User: A phenylalanine, the second of an adjacent pair in a short helix, marks this site on a PemK/MazF family toxin from Bacillales. My starting point is an antibody Fv.

Target: MSKYSIGEIYDVEVEFDERDGRAKTRPVVIIDVKNGDPIVVLVAALTGQGPKNPPTFFDQYKVALKDWKQAGLKKESFVKSSKTYTFDASSLRTYRGTLSEEDLLMVISNVSNNAESFKLSN

Starting Fv: VH: QVQLVQSGGGLVKPGGSLRLSCAASGFTDDESIMSWIRQAPGKGLEWVSDIDLLMGAIEYADFVKGRLTISRDNVKNSMYLHMNSLRVEDTAVYYCARLSNDREVWGQGTLVTVSA VL: EIVMTQSPGTLSLSPGETATLSCRASQMINGKDLAWYQQRRGQAPRLLIYGASNRFTDTPDRFRGSGSGTDFILTISRLEPEDFAVYYCQYYRGSYSTFGQGTKLEIK

Co-folded model of the target and the binder:
């Protein structure tokens, strides 16, 4: 039985930012669970680095969240729909909240269009 | 000012090992993909692997079969391609490339020759 | 697995003419995942078009991408001497990437 539900937002800790090498915590939303392992997409805040007009290369994959505050996010946010990530069930840390039904459907639709091989589990 | 400097390459025998290096400098964005792409002499481009610098996720082409692996050193701003169990068909120029939102930078290419 | 097939293999034209290069995917793909690269002799490749039709930074406006589904076209108007190069289409979708075999655009 899966511990995680689709639409839930968790923090994960990643080692990255090659400019200074610091580990960072990133929010992710669960879009599927396969064999007990959550499949997620990255959530990022609009901190003056939002999509440009006209959009540039990575902007084409950004999906704005309408109900980001209800979901437990501290800032206006978007999902990066180009890539999914699979984590061990034990790797997700702090629960933040859950996407609204409207935002979840929008995210799933865009991930299905933009991320190779994504399909919901039955 | 932004650049990727490659090093490492050379001649090795089949079954041998080699490590290619790709050192990045001058980059200020964190929304980037780093890639290894190879090109055999007189042939087309072939994707080898990607690393998503934001999440650290790594993907490999099917033909790699664990023989080629990526690693990175965040302190040195360097990416490495570890090449093991090399075959003659791995002979190619190997490029590292970095794609960001409005910029694409390639290294100069490193020749790897696998010959008995 | 998706295979990208380019045609023609070689296209011979003169400066000032218009080149039409084709790229066909073995199955339907999202145009957002389709890119075009130029490689001049002795140089590294250069990204020209992403998302099937968007010009990347510093790509001249004579380069135009179009198409959807399985069929994609790169059109190069008013060919200049520096445009005679090899062109690759690329399918890229997060966890997988592949290039077409290339079209060589050469001076007639």
């Amino acid at each position: 039985m899966s511990k995680y539900s689709i639409g839930e937002i968790y923090d994960v800790e990643v080692e990255f930012d090659e400019r200074d090498g610091r580990a960072k915590t990133r929010p992710v939303v669960i879009i599927d669970v396969k064999n007990g392992d959550p499949i997620v997409v990255l959530v990022a805040a609009l901190t003056g680095q939002g999509p440009k007009n006209p959009p540039t290369f990575f902007d084409q994959y950004k999906v704005a969240l309408k109900d980001w505050k209800q979901a437990g996010l501290k800032k206006e946010s978007f999902v990066k729909s180009s890539k999914t990530y699979t984590f061990d069930a034990s790797s997700l840390r702090t629960y933040r909240g859950t996407l609204s039904e409207e935002d979840l459907l929008m995210v799933i639709s865009n991930v299905s269009n933009n991320a190779e091989s994504f399909k919901l589990s039955n | 000012q932004v650049q990727l400097v490659q090093s490492g390459g050379g001649l090795v025998k089949p079954g041998g090992s080699l490590r290619l290096s790709c050192a990045a400098s001058g980059f200020t964005d964190d929304e980037s993909i780093m890639s290894w792409i190879r090109q055999a002499p007189g042939k087309g481009l072939e994707w080898v692997s990607d690393i998503d610098l934001l999440m650290g996720a790594i993907e490999y082409a099917d033909f790699v079969k664990g023989r080629l692996t990526i690693s990175r050193d965040n302190v040195k701003n360097s990416m490495y391609l570890h090449m093991n169990s090399l075959r003659v068909e791995d002979t190619a120029v190997y490029y590292c490339a970095r794609l960001s939102n409005d910029r694409e930078v390639w290294g100069q290419g490193t020749l790897v020759t696998v010959s008995a | 697995e998706i295979v990208m097939t380019q045609s023609p293999g070689t296209l011979s034209l003169s400066p000032g003419e218009t080149a039409t290069l084709s790229c066909r995917a073995s199955q339907m793909i999202n145009g957002k995942d389709l890119a075009w690269y130029q490689q001049r002799r002795g140089q590294a490749p250069r990204l020209l078009i992403y998302g099937a039709s968007n010009r990347f930074t510093d790509t001249p406006d004579r380069f135009r991408g179009s198409g959807s589904g399985t069929d994609f076209i790169l059109t190069i108007s008013r060919l200049e001497p520096e445009d005679f190069a090899v062109y690759y289409c690329q399918y890229y979708r997060g966890s997988y990437s592949t290039f077409g075999q290339g079209t060589k655009l050469e001076i007639k």

Reply: That residue is Phe58. Numbering is sequential along each chain, and residues without a VH or VL label are the target's. All structures and binding outcomes here are predictions, with no measured affinities behind them.

User: VH Glu31 packs against Phe58 and forms salt bridges with Lys62 and Lys80, while VL Tyr96 touches Glu116. Does VH glutamate 31 to aspartate, with VL tyrosine 96 to arginine, improve binding, or is it a liability?

Reply: It's a predicted liability, so the start remains the incumbent, our best design so far. No reliable pose emerges. Aspartate may fall short of the lysines, though either substitution could be responsible.

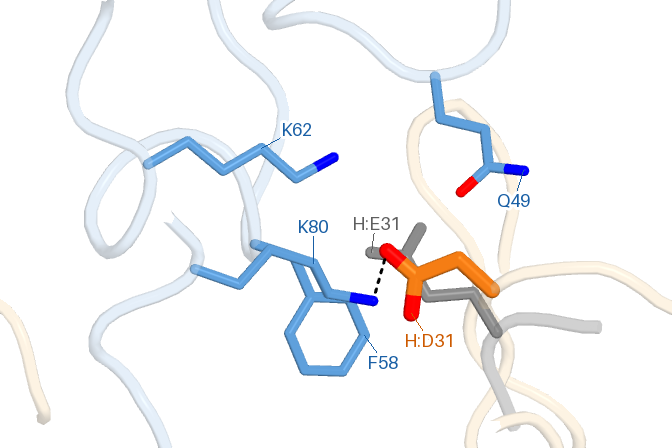
VH glutamate 31 to aspartate near Phe58, Lys62 and Lys80, with the old side chain gray, the new orange and the target blue. The close-ups each come from a single predicted structure, whose polar contacts are dashed; the text goes by what most predictions agree on, which may be fewer bonds.

User: VL Tyr50 hydrogen-bonds to Pro55's backbone and lies against Thr56, Phe57 and Gln60. VL Gly94's backbone bonds to Lys83. How do VL tyrosine 50 to serine and VL glycine 94 to alanine affect the bound state?

Reply: It's predicted to be destabilised, and the pose is uncertain. Losing the ring plausibly costs packing.

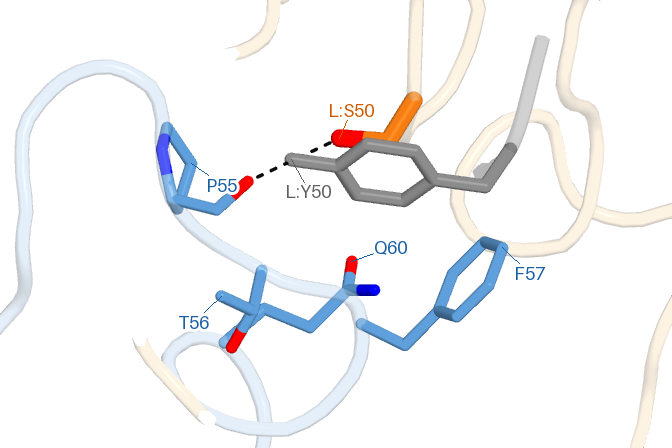
VL tyrosine 50 to serine beside Pro55, Thr56, Phe57 and Gln60.

User: Predict the outcome of VL tyrosine 50 to phenylalanine with VH serine 100 to tryptophan, where the serine grazes Phe57 and Phe58.

Reply: Complex formation is predicted to be disfavoured. Without a dependable pose, I can't separate the missing hydroxyl from possible crowding by tryptophan.

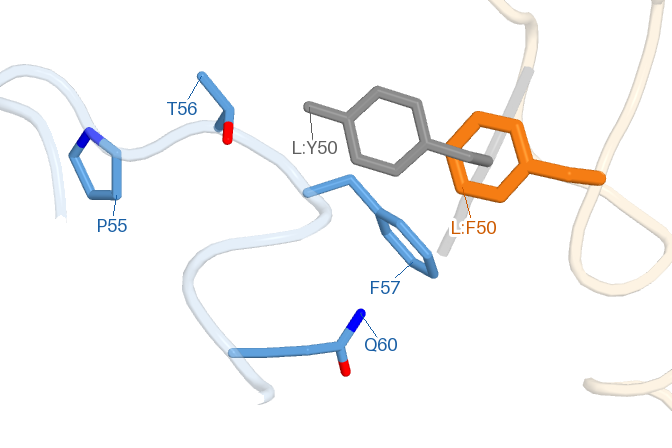
VL tyrosine 50 to phenylalanine beside Pro55, Thr56, Phe57 and Gln60.

User: VH Leu53 brushes Phe16 and Glu18, and VH Asn101 hydrogen-bonds along Thr56 to Asp59. Would VH leucine 53 to phenylalanine and VH asparagine 101 to glycine change binding?

Reply: Yes, predicted binding is far weaker, with no settled pose. Glycine removes the bonding side chain and may loosen CDR-H3.

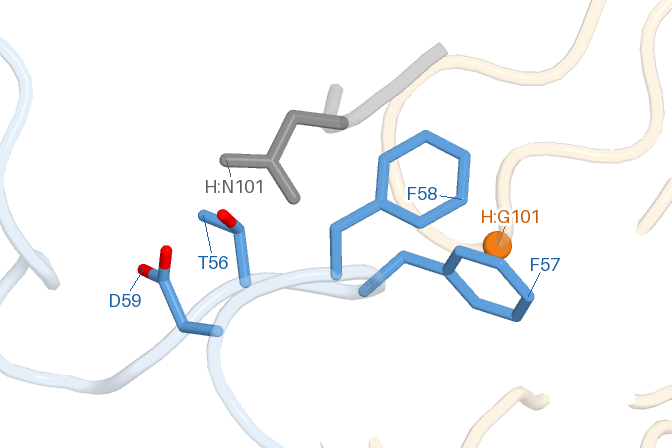
VH asparagine 101 to glycine, overlaid on the earlier pose by Thr56, Phe57, Phe58 and Asp59.

User: Do VH glutamate 31 to tryptophan and VL asparagine 54 to tyrosine help or hurt? The glutamate pairs with the two lysines, and the asparagine skims Gln60.

Reply: They improve predicted binding, giving a new incumbent. VH Trp31 packs against Phe58, Lys62 and Lys80, and VL Tyr54 against Pro54 and Pro55. Rings suit prolines and lysine's hydrocarbon stem, so added packing probably outweighs the lost salt bridges.

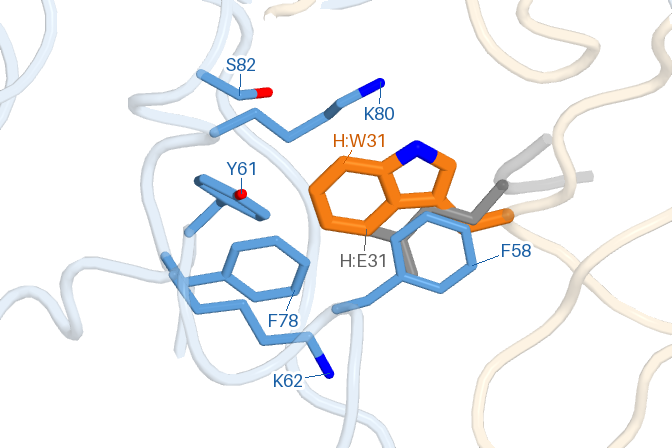
VH glutamate 31 to tryptophan among Phe58, Tyr61, Lys62 and Lys80.

User: VH Leu54 contacts Arg26, Leu42 and Lys80, and VL Tyr50 still bonds to Pro55. How would you characterise VH leucine 54 to asparagine with VL tyrosine 50 to phenylalanine?

Reply: The modelled bound state is stabilised, and both carry forward. VH Asn54 keeps Leu42 and hydrogen-bonds to Lys80 and, through its backbone, Arg26; a polar group probably suits those charged neighbours. VL Phe50 retains Thr56, Phe57 and Gln60, so the hydroxyl looks dispensable, casting suspicion on VH Trp100 in step three.

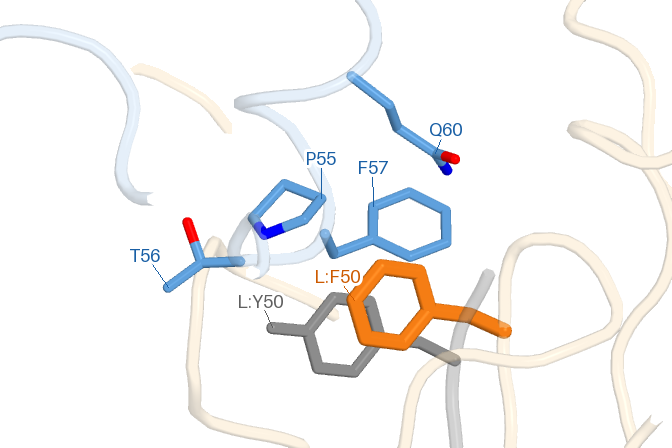
VL tyrosine 50 to phenylalanine against Pro55, Thr56, Phe57 and Gln60.

User: Predict VH leucine 53 to threonine with VL arginine 93 to asparagine. The leucine now lacks steady contacts, and the arginine only skirts Ser112 to Glu116.

Reply: Complex formation is predicted to be favoured, and this becomes the incumbent. VH Thr53 packs against Phe16 and Glu18, perhaps fitting better by being smaller, while VL Asn93 stays marginal. VH Glu59 gains a salt bridge to Lys83, though some other contacts disappear.

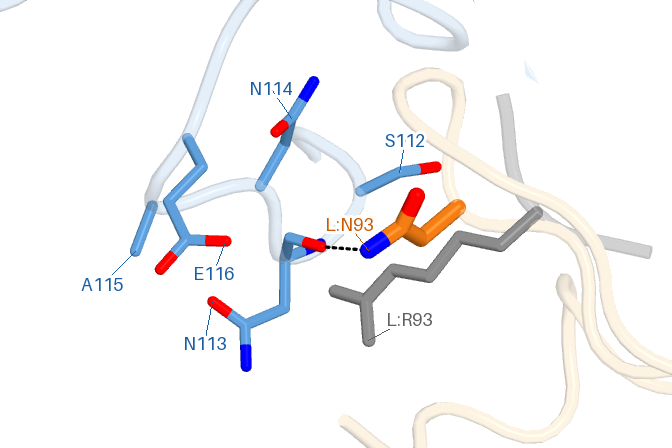
VL arginine 93 to asparagine near Ser112 to Glu116.

User: VH Arg98 forms a salt bridge with Glu18, and VL Asp33 hydrogen-bonds to Tyr61 and Ser112. Would VH arginine 98 to phenylalanine and VL aspartate 33 to asparagine make a difference?

Reply: Yes, computed binding is much weaker. VH Phe98 makes no lasting contact, and VL Asn33 bonds to Asn114's backbone instead. Both original charges may matter.

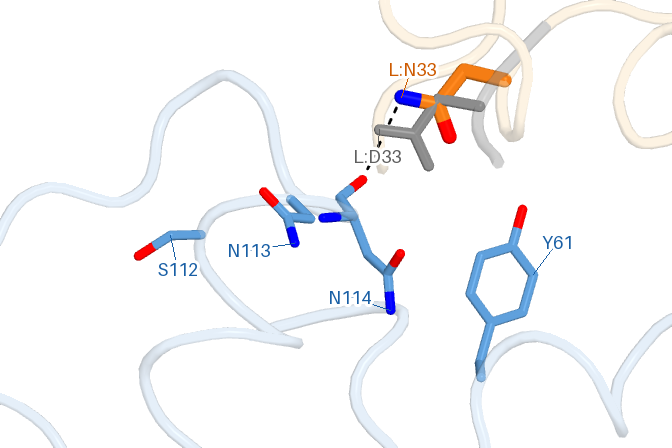
VL aspartate 33 to asparagine near Tyr61, Ser112 and Asn114.

User: Are VL tyrosine 54 to arginine, at the proline pair, and VL asparagine 93 to aspartate, at the fringe near Ser82 and Asn114, a gain or a liability?

Reply: A large predicted liability. VL Arg54 bonds to Pro55's backbone but loses Pro54, and VL Asp93 only grazes Ser82. Other VL contacts with Gln60, Tyr61 and Lys83 go too, suggesting the chain sits less snugly.

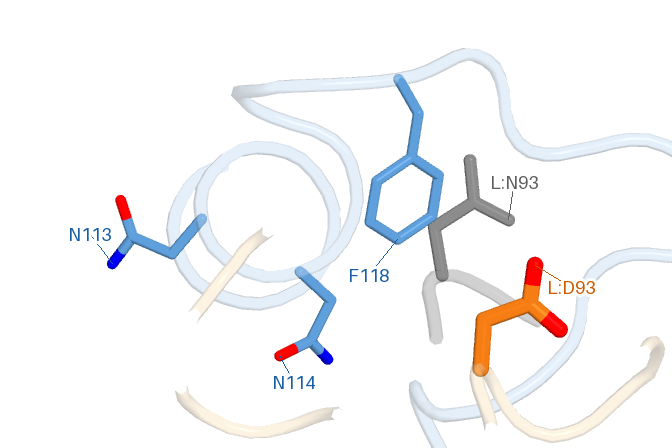
VL asparagine 93 to aspartate near Asn113, Asn114 and Phe118.

User: VH Gly56 has no regular partner, and VL Gly51 scarcely reaches Gln60. What do VH glycine 56 to phenylalanine and VL glycine 51 to glutamine do to the bound state?

Reply: It's predicted to be greatly destabilised, with no trustworthy pose. The old contacts don't explain this; either glycine may permit a tight fit or backbone turn.

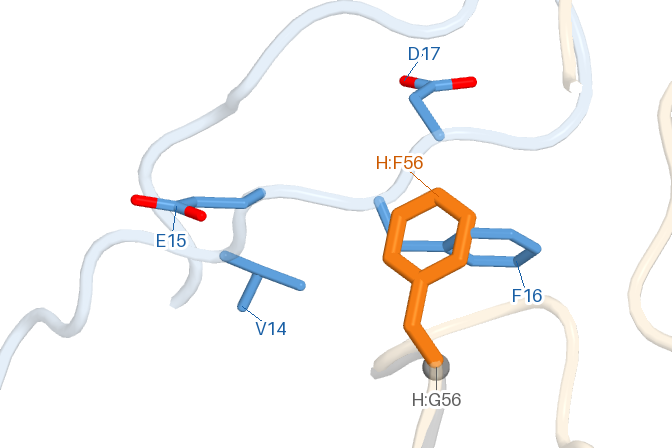
VH glycine 56 to phenylalanine, overlaid on the earlier pose by Val14 to Asp17.

User: VH Trp31 covers Phe58, Tyr61, Lys62 and Lys80, and VH Asp52 hydrogen-bonds to Tyr85. Predict VH tryptophan 31 to alanine with VH aspartate 52 to lysine.

Reply: Complex formation is predicted to be strongly disfavoured, leaving the pose unresolved. Alanine probably opens a gap, and the new lysine may repel Lys83.

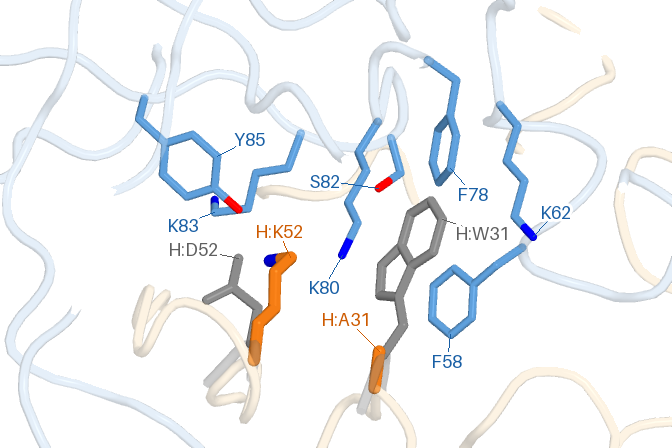
VH tryptophan 31 to alanine and VH aspartate 52 to lysine, overlaid on the earlier pose near Phe58, Lys80, Lys83 and Tyr85.

User: Would VH arginine 98 to lysine, opposite Glu18, and VL tyrosine 54 to valine, on the prolines, alter binding?

Reply: Yes, it's expected to weaken. VH Lys98 preserves the salt bridge, but VL Val54 loses the prolines, and two VL hydrogen bonds to Tyr61 vanish. The missing ring seems the likelier cause.

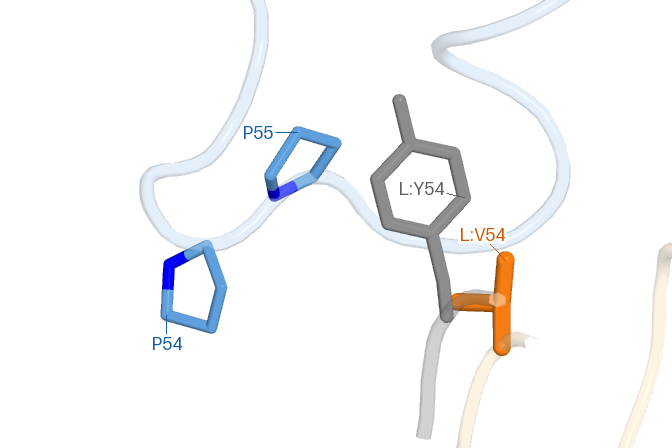
VL tyrosine 54 to valine beside Pro54 and Pro55.

User: VH Ile33 rests on Phe58, and VL Ser95 brushes Asn114. Do VH isoleucine 33 to threonine and VL serine 95 to histidine improve binding or harm it?

Reply: Neither; the prediction is roughly neutral, and the incumbent stays. VH Thr33 makes little contact with Phe58, while VL His95 hydrogen-bonds to Thr84. Loss and gain may cancel.

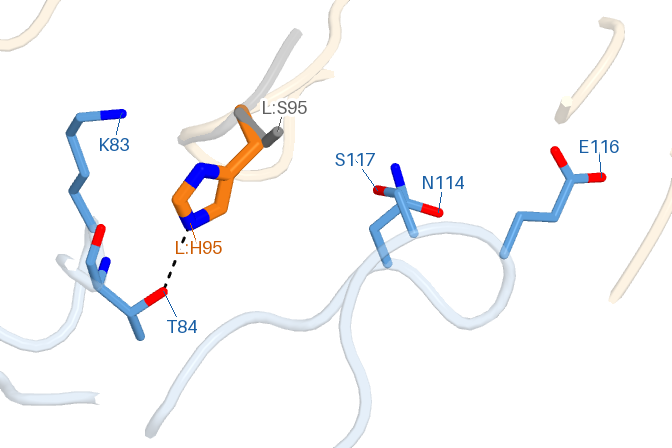
VL serine 95 to histidine near Lys83, Thr84 and Asn114.

User: How do VH aspartate 52 to asparagine, at Tyr85, and VL glycine 51 to serine, near Gln60, affect the bound state?

Reply: It's heavily destabilised in the prediction, and no clear pose forms. Tyr85 may prefer a charged acceptor, or even serine may crowd VL position 51.

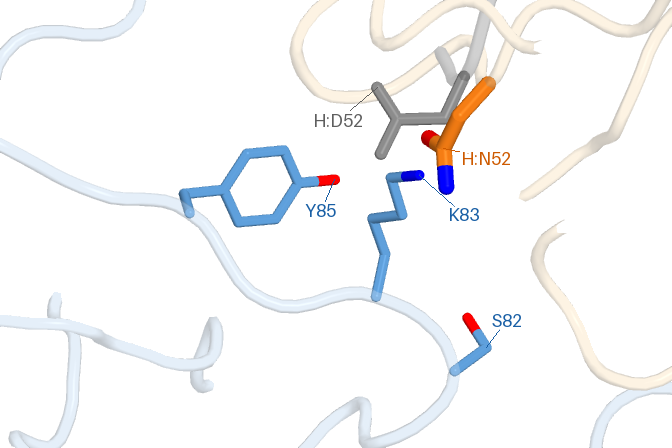
VH aspartate 52 to asparagine near Ser82, Lys83 and Tyr85.

User: Predict VH asparagine 101 to leucine with VL glycine 51 to glutamine. The asparagine bonds to Thr56, Phe57 and Phe58; the glycine is still near Gln60.

Reply: Complex formation is predicted to be sharply disfavoured, without a credible pose. Leucine's side chain can't hydrogen-bond, but the glutamine also featured in step ten's setback, so blame is unclear.

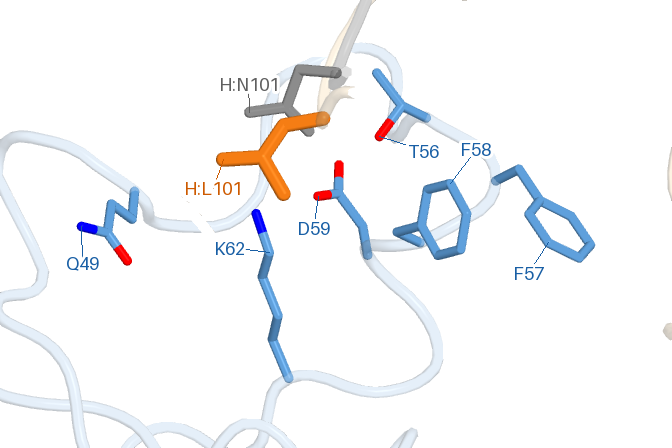
VH asparagine 101 to leucine, overlaid on the earlier pose by Thr56, Phe57, Phe58 and Asp59.

User: Which design is best overall?

Reply: The one from step seven, carrying VH Trp31, Thr53 and Asn54 with VL Phe50, Tyr54 and Asn93. It's predicted to bind far better than the start, with moderate confidence in the interface.

Final Fv: VH: QVQLVQSGGGLVKPGGSLRLSCAASGFTDDWSIMSWIRQAPGKGLEWVSDIDTNMGAIEYADFVKGRLTISRDNVKNSMYLHMNSLRVEDTAVYYCARLSNDREVWGQGTLVTVSA VL: EIVMTQSPGTLSLSPGETATLSCRASQMINGKDLAWYQQRRGQAPRLLIFGASYRFTDTPDRFRGSGSGTDFILTISRLEPEDFAVYYCQYYNGSYSTFGQGTKLEIK

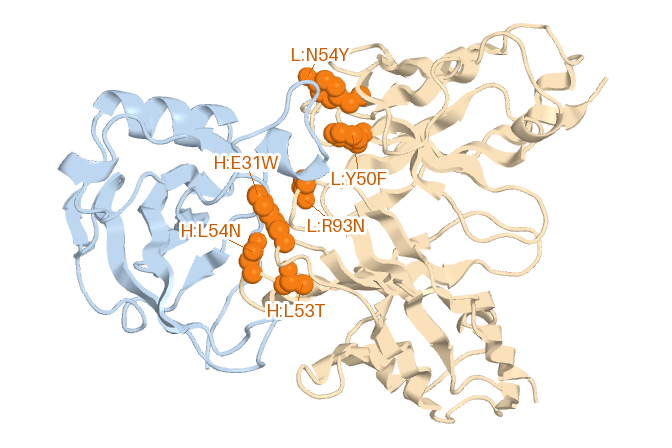
The final complex, target pale blue and binder pale orange, with substituted side chains as orange spheres.

User: What does this target want from a binder?

Reply: The predictions favour aromatic rings at VH 31, over Phe58 and the lysines; at VL 50, against Phe57; and at VL 54, on the prolines. VH Met55 adds hydrophobic packing against Val14, Leu42, Tyr85 and Phe87.

They also favour specific polar partners: VH Asn101 along Thr56 to Phe58, VH Asn54 at Lys80, VH Asp52 at Tyr85, VL Asp33 at Tyr61, and a positive VH 98 facing Glu18.

They argue against shrinking those rings, removing those charges, replacing VH Asn101, or adding bulk at VL Gly51, VH Gly56 or VH Ser100. Since every step pairs two substitutions, each single-position preference remains an inference.